Side-chain changes in a nanobody designed against an S24/S26 family peptidase

The target is an S24/S26 family peptidase from an Acidobacteriota bacterium.

Target sequence: MNEIENIDGISLSAPVIMELIEAVHEKGASFRFQAKGYSMTPAIRDGDVITVSPLKDIMPCRGDVLAFRHPERPQMLVHRVLHTMARKYFIKGDNCPEADGWIPAENILGLISKVERQGRARFWPNRSAPSSWVNFYLLLYPLWPPIRRVLVRVWRRIKRIIMPGQLP

Starting nanobody, numbered sequentially along the chain: EVQLVESGGGLVQPGGSLRLSCVGSGRGFGDYSYGWYRQAPGQEPEFLARILKLGIIVYADSVKGRFTISRDLAKSTVYLQMDYLKPEDTAVYYCNARQRFRGLEAWGQGTQVTVSS

All structures and binding outcomes described here are computed, and none has been measured.

The first variant carries I56N in CDR2 and scores below the starting design. The binder's Ile56 only grazes Val16 and Leu20 of the target, yet with asparagine there the nanobody cannot be placed reliably. A polar amide is probably a poor neighbor for these two hydrophobic side chains.

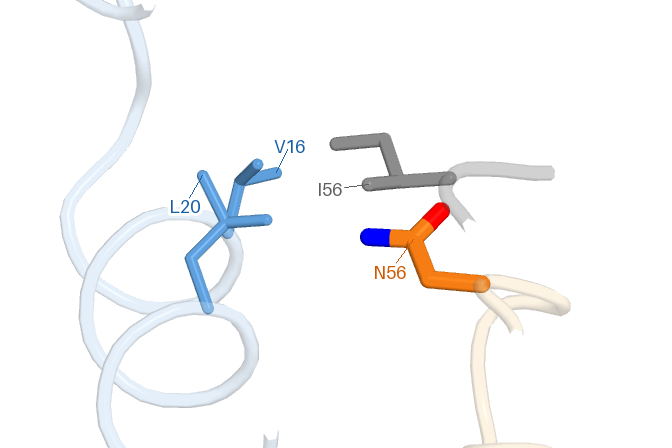
I56N beside target Val16 and Leu20, with the old side chain in gray, the new one in orange and target residues in blue. These views use one predicted model apiece and draw its polar contacts as dashes; a bond that most other predictions lack is treated as absent in the text.

With R98L in CDR3, computed binding goes down. The binder's Arg98 forms salt bridges with target Glu22 and Glu26, which an uncharged leucine cannot replace. The variant has no dependable binding mode, plausibly because this charge pairing is gone.

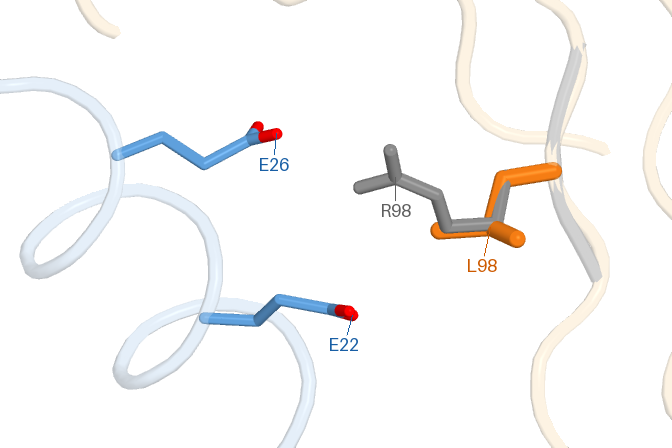
R98L near target Glu22 and Glu26, with the variant superimposed on the earlier design's pose.

Combining V58F with R98Y is predicted to diminish binding. In the starting design, binder Val58 rests against target Ala23 and Lys27 while Arg98 pairs with the two glutamates. The new contacts are uncertain, so the cost could come from added bulk at 58, lost charge at 98, or both.

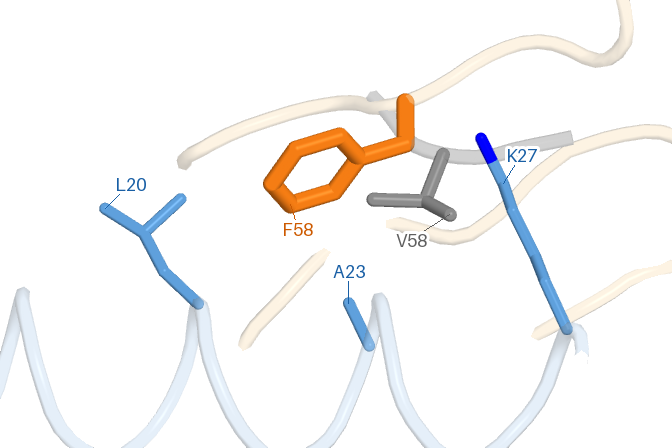
V58F with target Leu20, Ala23 and Lys27.

The pair I56T and R102A scores below the starting design. Threonine puts a smaller, more polar group where Ile56 brushes target Val16 and Leu20, and alanine replaces a CDR3 arginine that has no consistent partner. The modelled complex is unreliable, and the effects of the two changes cannot be separated.

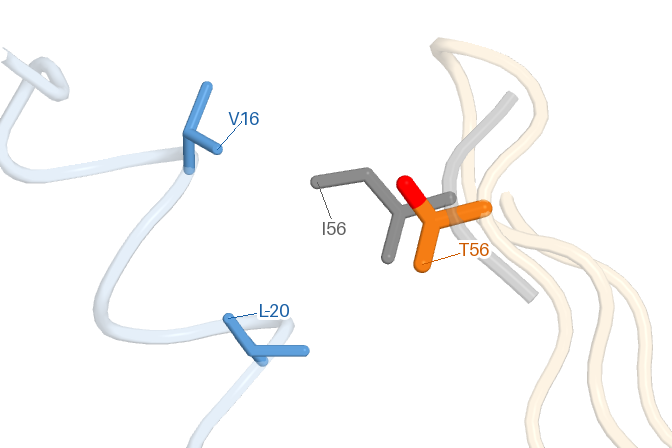
I56T with target Val16 and Leu20.

L52V in CDR2 is predicted to boost binding. Like the leucine before it, Val52 lies against target Glu19 and Leu20, and the differences appear around it. Binder Ser33 now touches and hydrogen-bonds to Glu19, while binder Arg50 meets target Ala23 and gives up its salt bridge to Glu26. Binder Arg100 also loses its close packing against target Glu22. The shorter side chain may let its neighbors settle differently on the target helix. This variant becomes the best design so far.

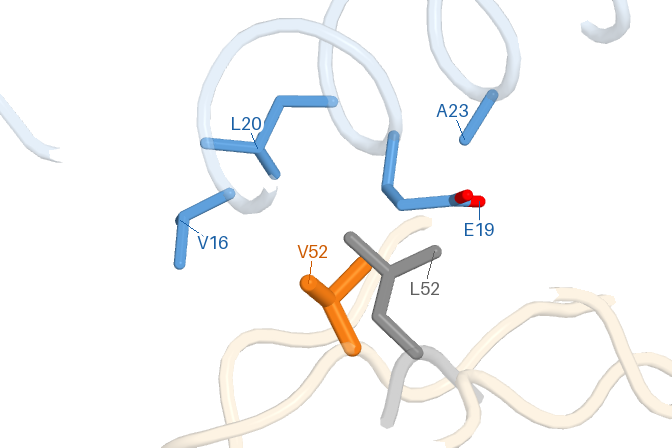
L52V among target Val16, Glu19, Leu20 and Ala23.

Adding Y59V and R98Y to that design is predicted to be severely damaging. The binder's Tyr59 only skims target Lys27, whereas Arg98 now forms salt bridges with target Glu19, Glu22 and Glu26. No trustworthy pose emerges for the variant. Losing the charge at 98 is the likelier cause, in keeping with R98L, although Y59V may contribute.

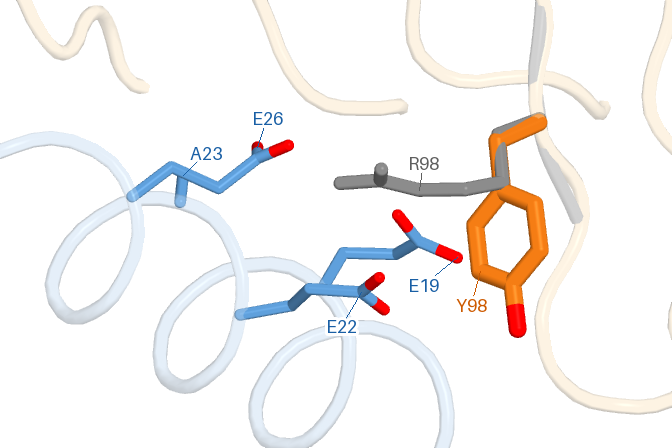
R98Y near target Glu19, Glu22, Ala23 and Glu26, with the variant superimposed on the earlier design's pose.

Computed binding goes down sharply with S33L in CDR1. The small binder serine sits against target Glu19 and hydrogen-bonds to it. Leucine has no hydroxyl and needs more room, either of which could explain why the nanobody's position becomes uncertain.

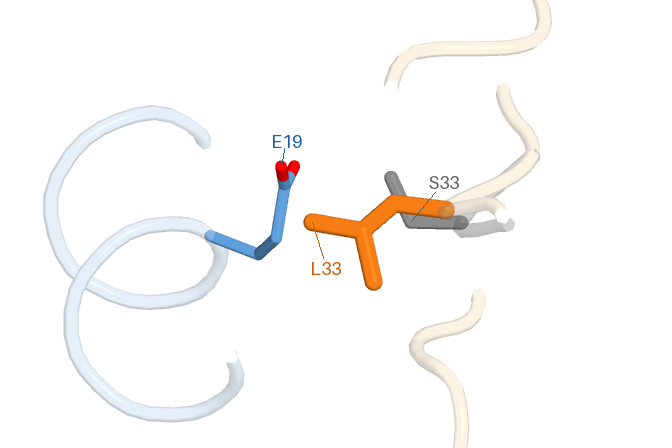
S33L beside target Glu19, with the variant superimposed on the earlier design's pose.

F101S in CDR3 scores far below the best design so far. The ring of binder Phe101 nestles against target Pro15, Met18 and Pro74, all nonpolar. Serine is presumably too small and polar to cover this patch, and the variant finds no clear place on the target.

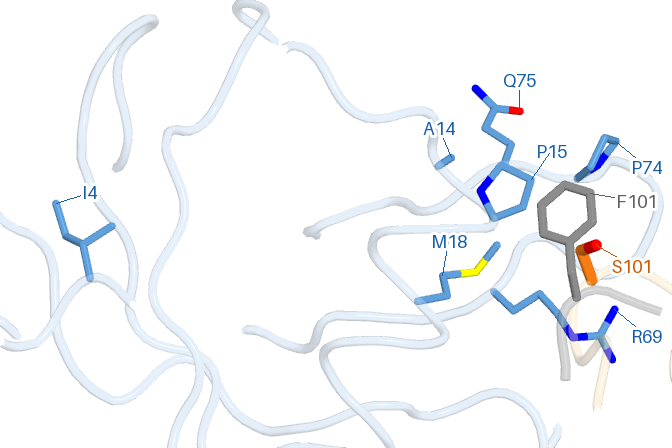
F101S with surrounding target residues, including Pro15, Met18, Arg69 and Pro74.

The CDR2 change R50S is predicted to diminish binding greatly. In the current design, binder Arg50 leans on target Ala23, and with serine the complex is poorly defined. That contact alone hardly explains so large a loss, though the arginine's length and its charge near an acidic helix may both matter.

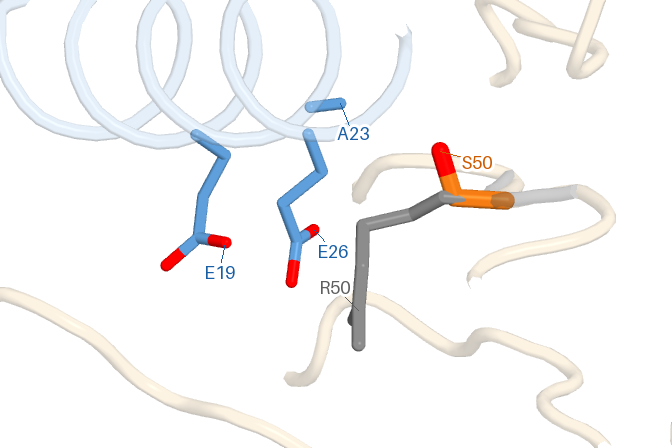
R50S near target Glu19, Ala23 and Glu26, with the variant superimposed on the earlier design's pose.

For V52K, computed binding goes down steeply. Binder Val52 contacts target Glu19 and Leu20, while the lysine variant cannot be positioned with any certainty. Lysine could in principle pair with the glutamate, but the result suggests that this site calls for nonpolar packing. A nearby acid does not guarantee a good home for a positive charge.

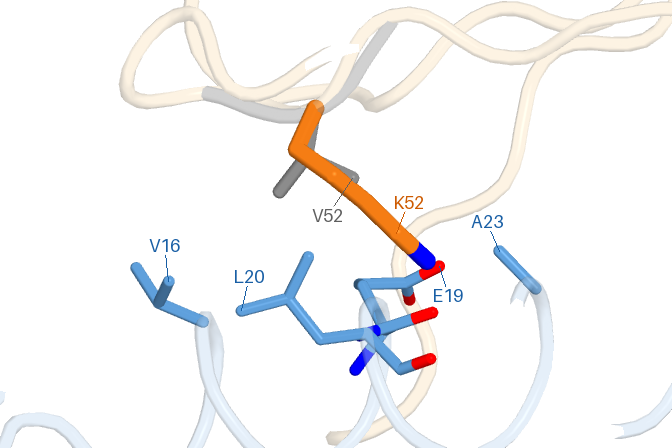
V52K among target Val16, Glu19, Leu20 and Ala23, with the variant superimposed on the earlier design's pose.

Together, V52W and L54W are predicted to be tolerated, scoring about level with the best design so far. The nanobody shifts on the target. Its Trp52 leaves Leu20 to lie along target Glu19, Glu22, Ala23 and Glu26, with a hydrogen bond to Glu22. Where binder Leu54 only grazes target Val16, Trp54 covers Pro15, Val16 and Glu19 and makes a backbone hydrogen bond with Glu19.

Elsewhere in the binder, Lys53 gains a backbone hydrogen bond with Glu19, Ile56 comes against the same glutamate, and Arg100 bonds to the backbone of target Ile108. In exchange, binder Ser33 loses its hold on Glu19 and Tyr37 its packing against Glu26. Gains and losses appear to cancel, and neither change is kept.

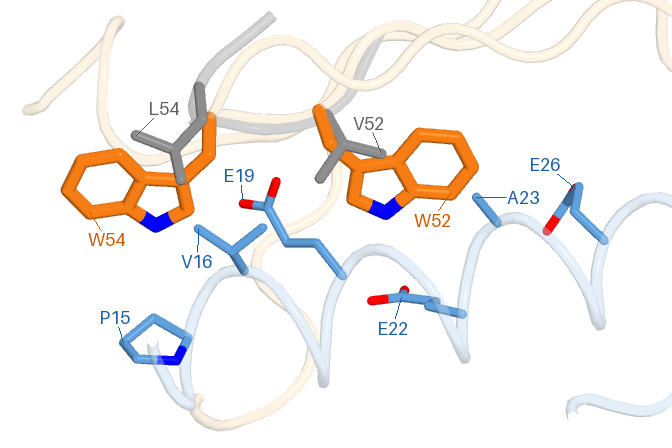
V52W and L54W with target Pro15, Val16, Glu19, Glu22, Ala23 and Glu26, the old binder superimposed on the new pose.

V52F combined with R102A is predicted to be advantageous. Here too the pose shifts, and binder Phe52 spans target Glu19, Glu22 and Ala23, where valine meets Glu19 and Leu20. Binder Lys53 and Leu54 gain backbone hydrogen bonds with Glu19, and Leu54 reaches target Pro15. The binder again gives up the Ser33 contacts with Glu19 and the packing of Tyr37 against Glu26.

Neither arginine nor alanine at 102 engages the target consistently, so the ring is a plausible source of the gain, but no variant tests it alone. Since valine also does well at 52, fit within a particular pose seems to count for more than size. Both changes are carried forward.

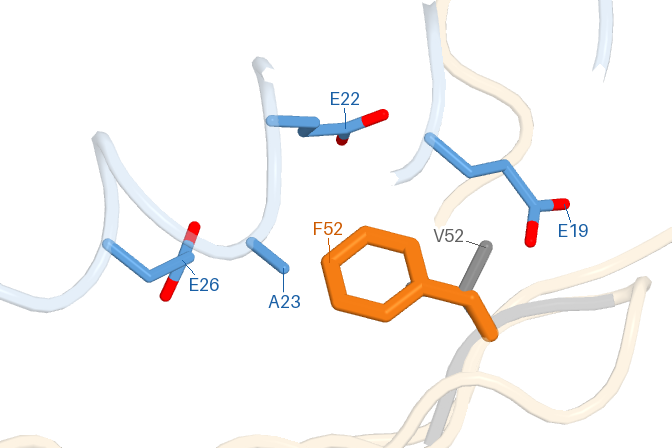
V52F with target Glu19, Glu22, Ala23 and Glu26, the old binder superimposed on the new pose.

On this new background, K53E is predicted to be highly damaging. Binder Lys53 has a backbone hydrogen bond with target Glu19, which glutamate could in principle retain, yet the variant has no reliable pose. A reasonable inference is that the reversed charge repels Glu19 and the acidic surface around it.

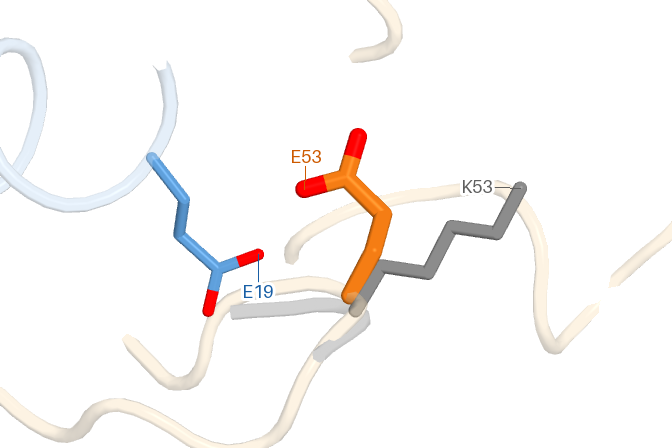
K53E beside target Glu19.

R100P in CDR3 scores far below the best design so far. Binder Arg100 lies against target Glu22, forms a salt bridge with it and hydrogen-bonds to the backbone of Ile108. Proline can supply neither polar interaction and may also distort the loop, which would account for the ill-defined complex.

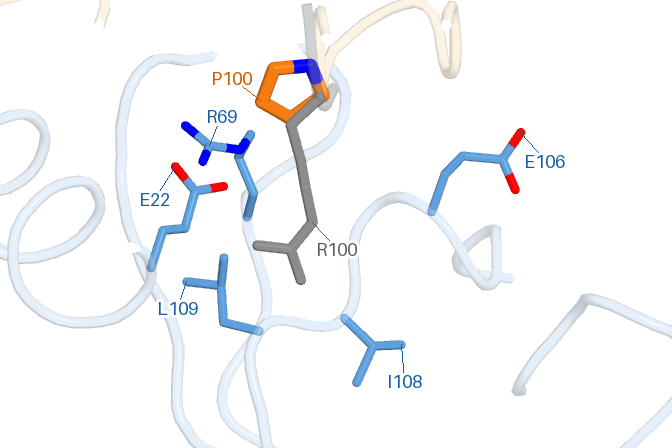
R100P with target Glu22, Arg69, Glu106, Ile108 and Leu109.

Y59H leaves computed binding essentially unchanged. Tyrosine and histidine at this binder position both make only glancing contact with target Lys27, so there seems to be little to gain or lose. Tyr59 is retained.

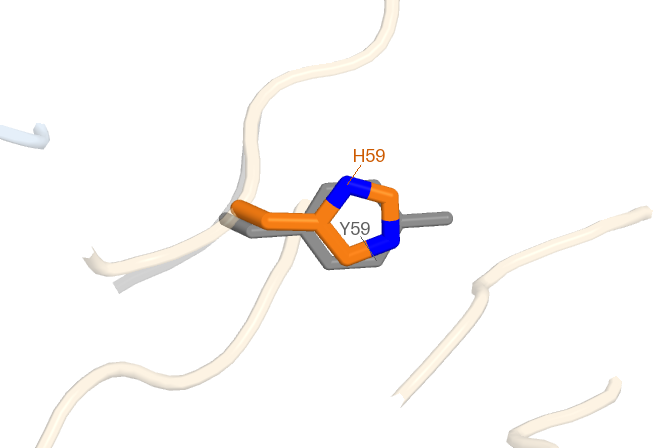
Y59H, with no target residue close enough to be drawn.

With R100K, computed binding goes up. Binder Lys100 loses the arginine's salt bridge to target Glu22 but stays against that residue and keeps the hydrogen bond to the Ile108 backbone. It adds a hydrogen bond to the backbone of target Glu106 and a contact with Leu109. Its compact ammonium group may fit among the backbone carbonyls better than the broad, flat guanidinium of arginine. The change is kept.

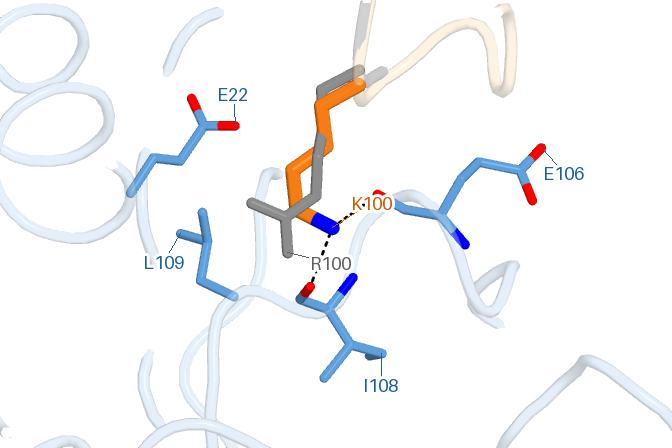
R100K with target Glu22, Glu106, Ile108 and Leu109.

Pairing Y59H with K100N is predicted to diminish binding substantially. Binder His59 skims target Lys27 just as tyrosine does. Asn100, however, scarcely reaches target Glu22, Arg69 and Glu106 and makes none of the lysine's hydrogen bonds, while binder Phe101 loses contact with target Asn107. Because Y59H alone is neutral in the preceding design, the short, uncharged asparagine is probably responsible.

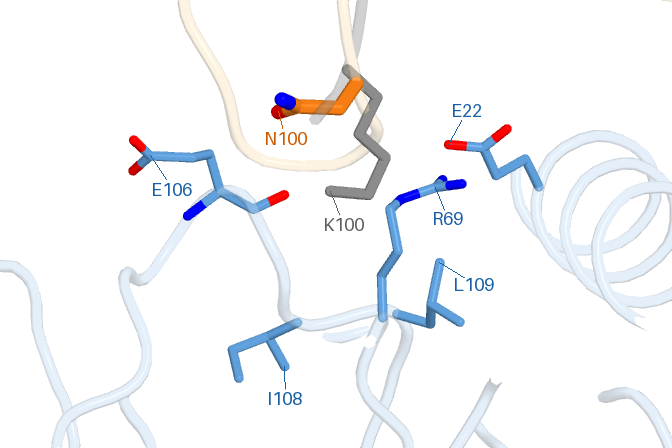
K100N with target Glu22, Arg69, Glu106, Ile108 and Leu109.

The best design overall differs from the start by L52F, R100K and R102A. It scores far above the starting nanobody, although its interface is predicted with only moderate confidence.

Final sequence: EVQLVESGGGLVQPGGSLRLSCVGSGRGFGDYSYGWYRQAPGQEPEFLARIFKLGIIVYADSVKGRFTISRDLAKSTVYLQMDYLKPEDTAVYYCNARQKFAGLEAWGQGTQVTVSS

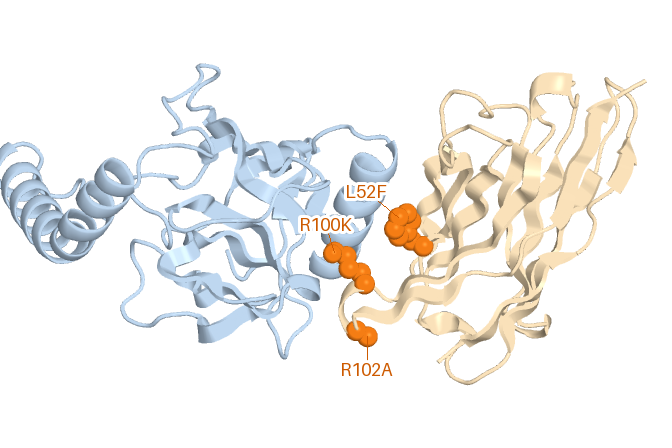
The final complex, with the target in pale blue, the binder in pale orange and the side chains changed by L52F, R100K and R102A as orange spheres.

The predictions favor a binder that meets the target's acidic helix face, formed by Glu19, Glu22 and Glu26, with positive charges and hydrogen bonds. In the final model, binder Arg50 and Arg98 form salt bridges with Glu26, Tyr37 hydrogen-bonds to it, and Lys53 and Leu54 make backbone hydrogen bonds with Glu19. Binder Asp61 supplies the opposite charge for target Lys27. Position 100 favors a long, positive side chain that reaches the target backbone at Glu106 and Ile108, with lysine the best of those tried.

Nonpolar packing completes the modelled interface. Binder position 52 favors a hydrophobic residue against the helix, phenylalanine in the best design, supported by Phe47, Leu54, Ile56 and Val58. The large ring of binder Phe101 covers target Met18, Arg69, Asn107 and Leu109. Positions 59 and 102 make little or no contact and accept histidine and alanine, respectively. The predictions argue against removing the arginines at 50 and 98, and against lysine at 52, glutamate at 53, small polar residues at 56 or 101, and proline or asparagine at 100. Leucine at 33 is also disfavored, at least in the pose where the binder's serine meets target Glu19.